Side-chain preferences of a minibinder against an HTH LytTR-type domain-containing protein

The surface that the binder covers lies near the N-terminus of its target, an HTH LytTR-type domain-containing protein from Bacillota. It comprises an exposed β-strand, the loops at either end of it and the face of a neighbouring helix. All structures and outcomes described here are computed, and none has been confirmed by experiment.

The target has the sequence: MIRIAILEYEKESKDIIFQFGKIFKNTDWMFRHFWKASELAKAMKEEEYQIFVFDEMFKTPRLESVFVHDNPNAVFIYVCTDPKATQGQDTRARMLYIDKNDLINSLEEVASRILQQSKQSEVYSLVYNGVHVNLPYETIYYLEKEEKMVIFHTKKGEFHKRINMADLETEFAPYGFLRVHVSYLVNAKHITSWHKDEVELIDHIRIPLSRAQKKKIMHMQKDKK

The starting design is a minibinder of 91 residues: SKNIKVTVTDEEENLRVTVDLEAPPSVSEEKIEEIEKRLEEIQRRIVKAPEGSEERRQAMLELIDYVQELHEKYGINAIITFEKRSEKNSI

Predicted structure:
């Protein structure tokens, strides 16, 4: 689920929420509208937000220290009367500046960046040996079905959970995971080579690629254009 | 202060709309009931409207406008939450 916090004094949120509904139509999302920075800070103690949309009036050193610096993986979108002036020399990919006087077109122009940057900040949560573990999707290399268990092969090590691989395929598809074999779900971001009967991942990991799944993946990639 | 929560859900589309209010003590219980009833009415129109429709956009605008009016007129602080679960991710 992508959680979006909107902090504004004005009525721009009506068009922002509408446009974000289009951007995230195939993803679980939550928009939460705040009038006060203090209420947002309180809400952040209970939930993690992936996207922040601020009116430029909230672009201050104090609020950046509270929100931007403490949330290094989040996307920040400033709604501005002059985006270039407000941006200044800020070149960070997760910092976006949109035109208050042309909200719909400004959001459309940056929609792909919003999707890309927000997916890098998203996590899969599980309980493993009584401990709550948050795994960023980008750190998960592949999932392996072993009997009734699924093994999560990640940068942080191996975790396992009793879950249906088909359910994981559905949940992980928005994050670029591909079902390359009946027993394997692979993060496409980490594929280095495609071979006849396998895919190669980072660190020379080799995963079987079934002919049926190869055909299905190739067909799906043509339809996304 | 008085805390009010109005939640409306459309389980068919997996859309939930919640308004959390914090009202000053000066706001009467009769006014609170009026506000809750009005919020529920607007929120029902949001969840019943088709996804991506102009009807839904107008109902969302009306909700935001009403909450802003409550803030300006009565000093009521509000948090509006729109939550959608994808049809493909319903597990």
């Amino acid at each position: 689920m992508i959680r979006i916090a909107i902090l504004e004094y004005e009525k721009e949120s009506k068009d922002i929420i509408f446009q974000f509904g289009k951007i995230f139509k195939n993803t679980d999302w939550m928009f939460r509208h705040f009038w006060k920075a203090s209420e947002l800070a309180k809400a952040m103690k209970e939930e993690e937000y992936q996207i922040f949309v601020f009116d430029e009036m909230f672009k201050t050193p104090r609020l950046e220290s509270v929100f931007v610096h403490d949330n290094p993986n989040a996307v920040f979108i400033y709604v501005c009367t002059d985006p270039k002036a407000t941006q200044g020399q800020d070149t960070r990919a997760r910092m976006l500046y949109i035109d208050k006087n042309d909200l719909i077109n400004s959001l459309e122009e940056v929609a792909s960046r919003i999707l890309q940057q927000s997916k890098q900040s998203e996590v899969y949560s599980l309980v493993y040996n009584g401990v709550h573990v948050n795994l960023p999707y980008e750190t998960i290399y592949y999932l392996e079905k072993e009997e009734k268990m699924v093994i999560f092969h990640t940068k942080k090590g191996e975790f396992h959970k009793r879950i249906n691989m088909a359910d994981l395929e559905t949940e992980f598809a928005p994050y670029g995971f591909l079902r390359v074999h009946v027993s394997y779900l692979v993060n496409a971001k980490h594929i280095t080579s495609w071979h006849k009967d396998e895919v190669e991942l980072i660190d020379h990991i080799r995963i079987p690629l079934s002919r049926a799944q190869k055909k299905k993946i190739m067909h799906m990639q043509k339809d996304k254009k | 202060s008085k805390n009010i929560k109005v939640t409306v859900t459309d389980e068919e589309e997996n859309l939930r709309v919640t308004v959390d209010l914090e009202a000053p003590p000066s706001v009467s219980e009769e006014k609170i009931e009026e506000i809750e009833k009005r919020l529920e009415e607007i929120q029902r129109r949001i969840v019943k409207a088709p996804e991506g429709s102009e009807e839904r956009r107008q109902a969302m605008l009306e909700l935001i406008d009403y909450v802003q009016e409550l803030h300006e007129k009565y000093g009521i602080n509000a948090i509006i939450t729109f939550e959608k679960r994808s049809e493909k991710n319903s597990i």

The binder's third strand pairs with the target strand, forming backbone hydrogen bonds from I80, F82 and K84 to target H33, F31 and W29, respectively. Its second helix lies against target K14, I17, F18 and W35. Each variant is made from the best design so far and compared with it.

The first variant carries T81G, in the binder's third strand, where threonine rests on target M30 and hydrogen-bonds to R32. In a word, the predicted result is worse. Glycine only grazes target F31 and R32, and binder F82 loses contact with target I17. The missing side-chain interactions probably account for the loss, together with glycine's poor tendency to form strands, and T81 stays.

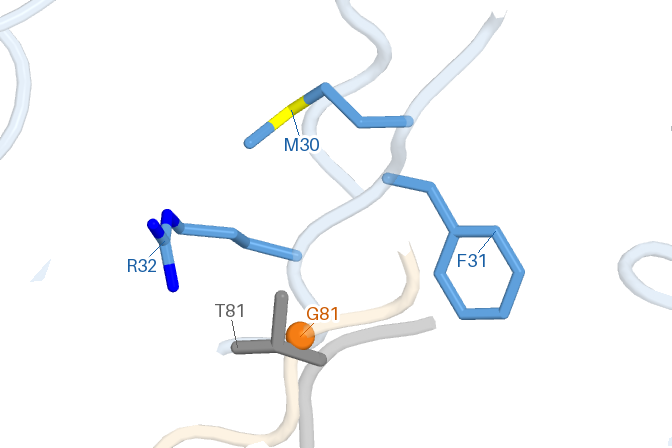
T81G beside target M30, F31 and R32, with the old side chain in gray, the new residue in orange and the target's residues in blue. Throughout, dashed lines are the polar contacts of just the one model drawn; the text counts only contacts that most of the models share.

Further along the strand, K84R replaces a lysine that lies against target W29 and pairs with its backbone. According to the prediction, this variant binds better than the starting design. Arginine keeps both interactions, leans on target K25 and hydrogen-bonds to the backbone of K25 and T27. Its guanidinium group offers several hydrogen-bond donors, which seem well suited to the carbonyls of this loop. The edit is carried forward.

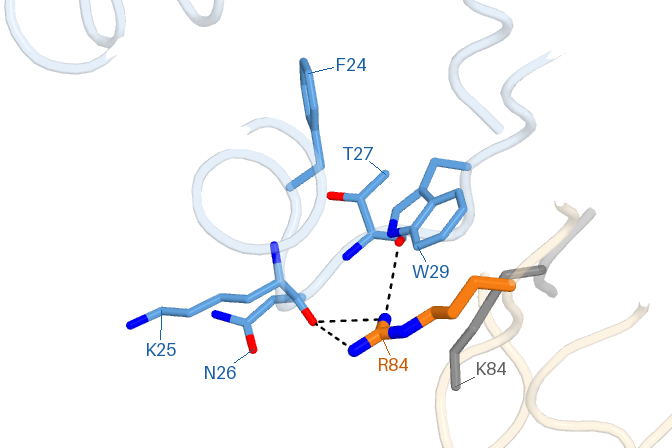
K84R with target F24, K25, N26, T27 and W29.

I91V shortens the binder's C-terminal residue, which has no stable contact with the target. Relative to the best design so far, the result is predicted to be an equivalent binder. Valine finds no lasting partner either, and the edit is not kept.

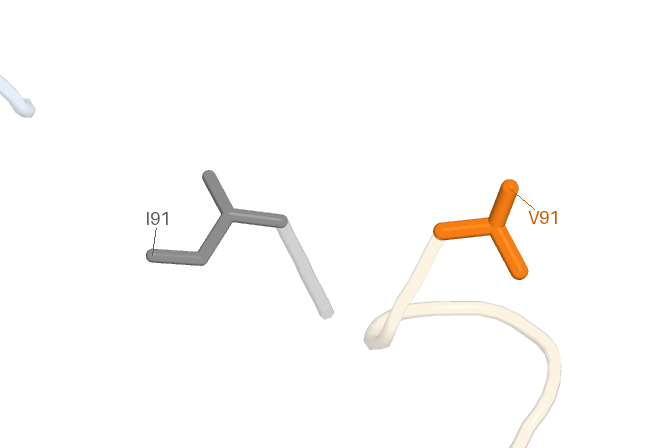
I91V, with the old binder overlaid on the new pose and no target residue near enough to draw.

S86L falls in the loop after the third strand, where serine makes a backbone hydrogen bond to target D28. In silico, the edit should raise affinity. Leucine retains that bond and settles against target N26 and T27, suggesting that a larger nonpolar side chain covers loop surface beyond the reach of serine. S86L joins K84R in the design.

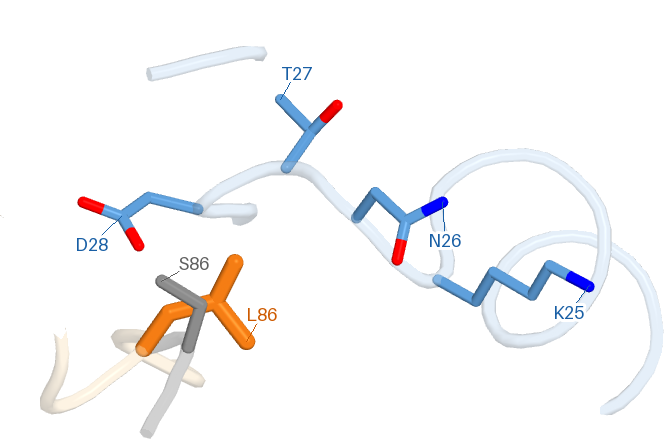
S86L with target K25, N26, T27 and D28, the old binder overlaid on the new pose.

I91V is next examined in this new background, where the terminal isoleucine still lacks a steady partner. Predicted binding is essentially unaffected. Valine is just as detached from the target, and isoleucine remains.

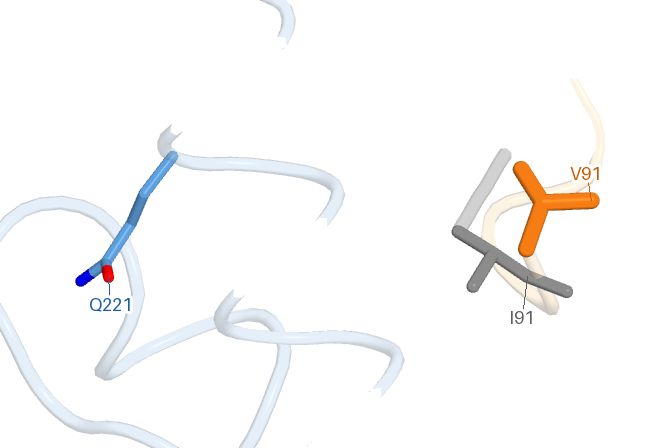
I91V with target Q221.

In the binder's second helix, R57L removes an arginine that forms a salt bridge with target D15, rests on F18 and sits near the like charge of K14. The computed effect is best summed up as neutral. Leucine keeps only the F18 contact, while binder R85 gains a salt bridge with target D28. Losing an attraction and a repulsion together may leave the balance little changed. R57 is retained.

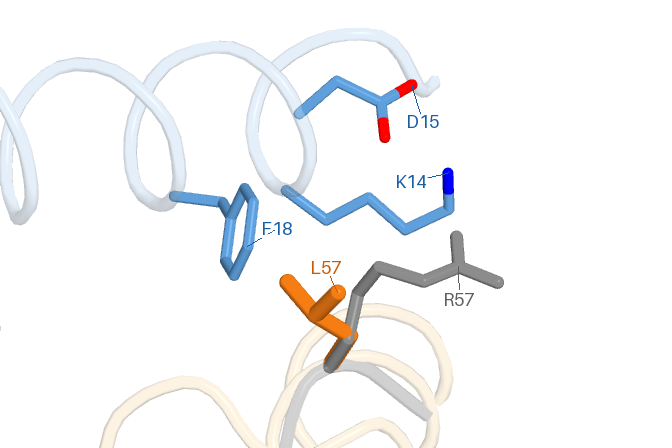
R57L with target K14, D15 and F18.

R84L replaces the arginine that lies against target K25 and W29 and bonds to the backbone of K25 and T27. The prediction has this variant binding worse than the best design so far. Leucine preserves the packing and strand pairing with W29 but gives up the loop contacts, presumably because a hydrocarbon side chain cannot donate hydrogen bonds. Arginine stays.

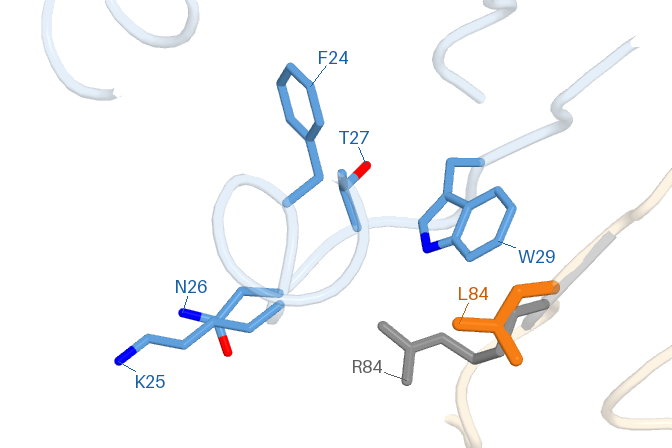
R84L with target F24, K25, N26, T27 and W29.

E83V alters the adjacent strand position, where glutamate touches target M1 and M30. Compared with the best design so far, the variant is predicted to be a better binder. Valine contacts only M30, and the binder's helix adjusts its contacts: M60 gains target F18, while L61 and D65 leave target K11 and gain D15 and K14, respectively. A nonpolar, β-branched residue plausibly suits both the strand and the neighbouring methionine, although the helix contacts may also contribute. E83V is carried forward with K84R and S86L.

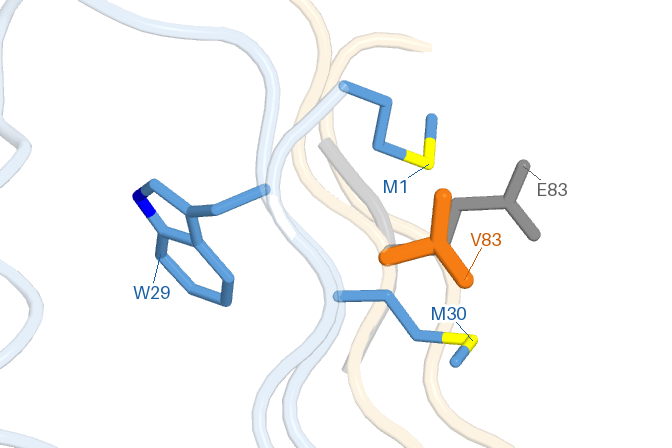
E83V with target M1, W29 and M30, the old binder overlaid on the new pose.

I79V trims a strand residue that sits against target R32 and F34. In silico, this should not appreciably alter affinity. Valine reaches the same partners, so the extra carbon of isoleucine appears to add little. The edit is not adopted.

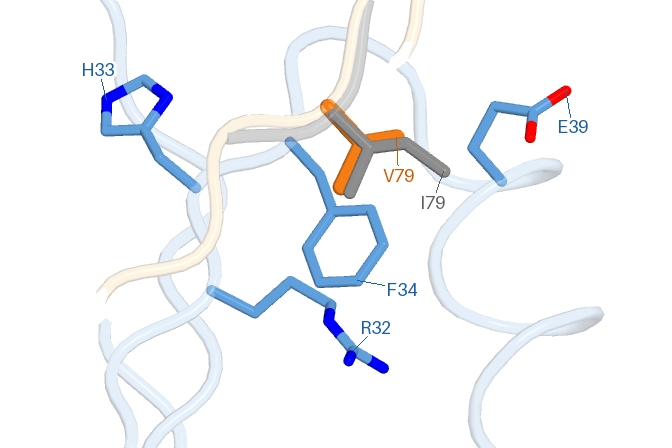
I79V with target R32, H33, F34 and E39, the old binder overlaid on the new pose.

N77D places a negative charge early in the third strand, where asparagine touches target K36. Modelled binding is about the same. Aspartate forms a salt bridge with K36 but also lies near target E39, and that repulsion may cancel the gain. The design keeps N77.

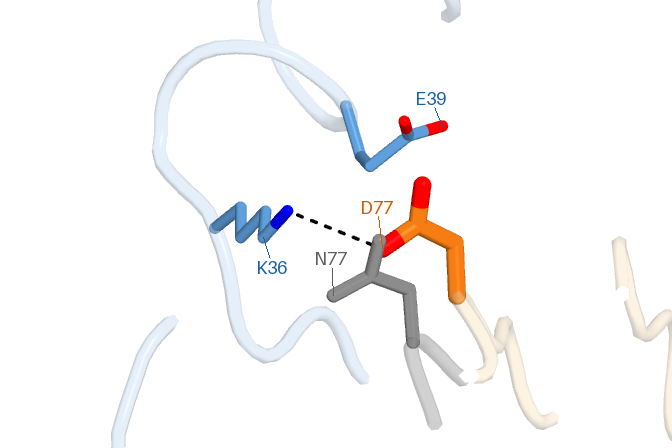
N77D with target K36 and E39.

R85K exchanges one basic residue for another in the binder's terminal loop, where arginine lies against target D28 and forms a salt bridge with it. In a word, the prediction is neutral. Lysine touches target M1 and D28 without the salt bridge; elsewhere, binder L15 meets target W29 and binder Q68 parts from target W35. These exchanges seem to offset one another, and R85 remains.

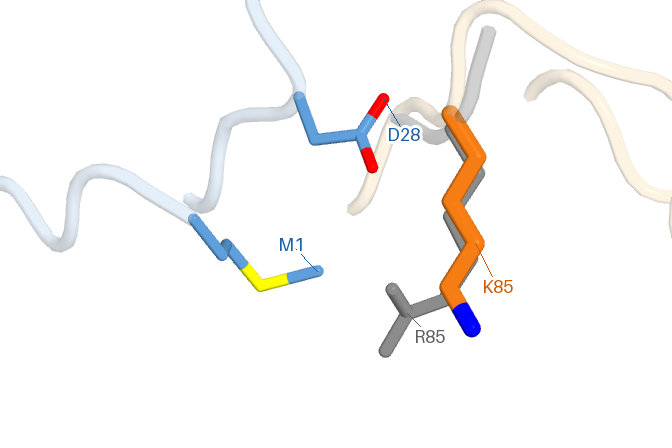
R85K with target M1 and D28.

R84G removes the whole side chain that spans target W29 and the loop at K25 and T27. According to the prediction, this variant binds far worse than the best design so far. Only the backbone pairing with W29 survives at this position, and binder L61 and D65 lose their packing against target D15 and K14. The penalty probably exceeds that of leucine because glycine also leaves the tryptophan uncovered and loosens the strand. The edit is discarded.

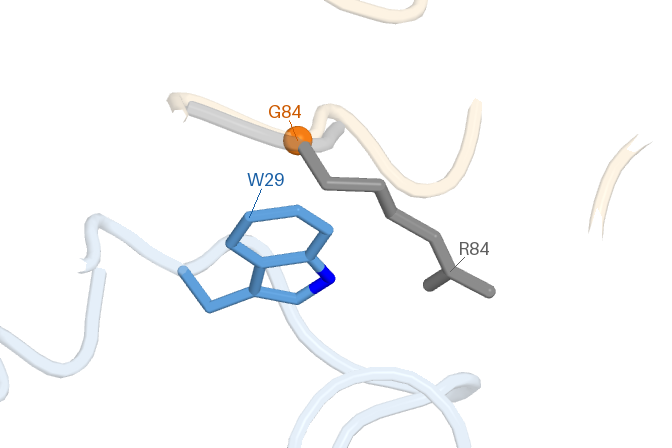
R84G with target W29, the old binder overlaid on the new pose.

A78V enlarges a small strand residue nestled against target W35. Relative to the best design so far, it is expected to make a poorer binder. Despite its size, valine only brushes target H33 and W35, and the helix contacts that appeared with E83V are lost. The branched side chain may be too bulky to let the binder sit closely, and alanine is kept.

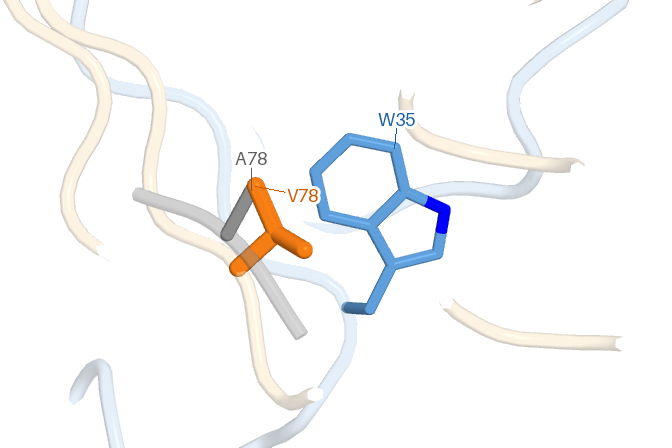
A78V with target W35.

I91V is now applied to the design containing E83V, in which the terminal isoleucine again has no persistent contact. By computation, affinity should stay much as it is. Valine also fails to settle on the target, consistent with a mobile chain end, and the edit is left out.

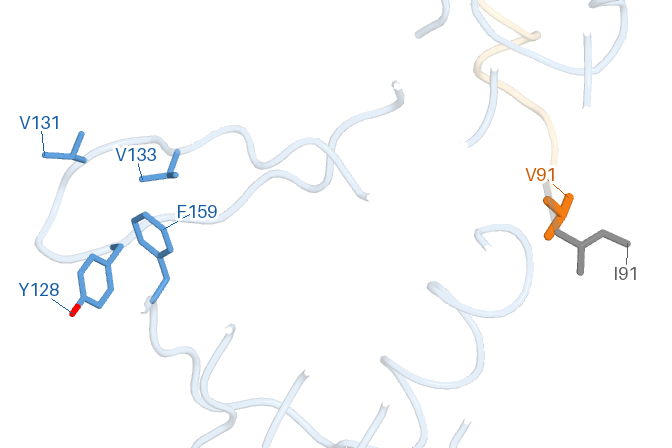
I91V with target Y128, V131, V133 and F159.

R84V puts a β-branched residue in place of the arginine that engages target K25, T27 and W29. Predicted binding is diminished by it. Valine holds on to W29 but loses the loop. Binder A78 gains a backbone hydrogen bond to target W35 and binder I80 reaches target F31, while the helix contacts that came with E83V disappear. As with leucine, nonpolar packing apparently cannot replace the hydrogen bonds of arginine, which is retained.

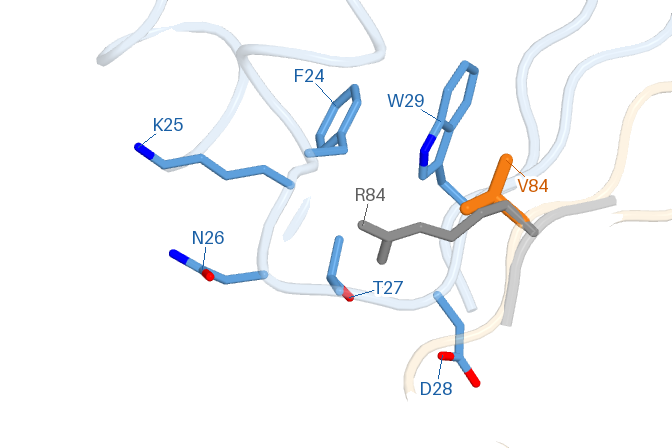
R84V with target F24, K25, N26, T27, D28 and W29.

The best design overall is E83V+K84R+S86L. It is predicted to bind far better than the starting design, and its interface is modelled with confidence.

Its sequence is: SKNIKVTVTDEEENLRVTVDLEAPPSVSEEKIEEIEKRLEEIQRRIVKAPEGSEERRQAMLELIDYVQELHEKYGINAIITFVRRLEKNSI

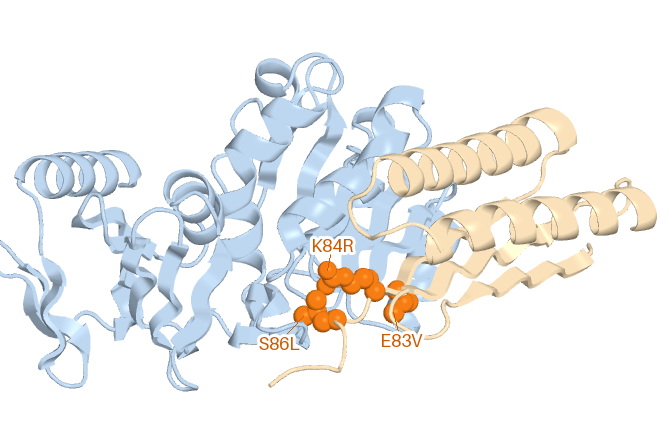
The final complex, with the target in pale blue, the binder in pale orange and the side chains of E83V+K84R+S86L as orange spheres.

The predictions favour a binder that pairs a strand with target W29 to H33 and lays a helix alongside it. In the modelled complex, binder F82 and M60 cover target I17, binder L61, I64 and D65 surround target K14, and binder V67, Q68, A78 and I80 gather around target W35, although of these only A78 is varied. The clearest side-chain preference is for arginine at binder position 84, where it both covers target W29 and hydrogen-bonds to the preceding loop. Valine is favoured at 83 against target M30, leucine at 86 against target N26 and T27, threonine at 81 beside target R32, and the small alanine at 78.

The predictions argue against glycine at binder positions 81 and 84, aliphatic replacements for R84 and added bulk at 78. They are indifferent to the edits tried at 57, 77, 79, 85 and 91. The results at 57 and 77 also suggest that a salt bridge adds little on this surface when a like charge lies next to its partner.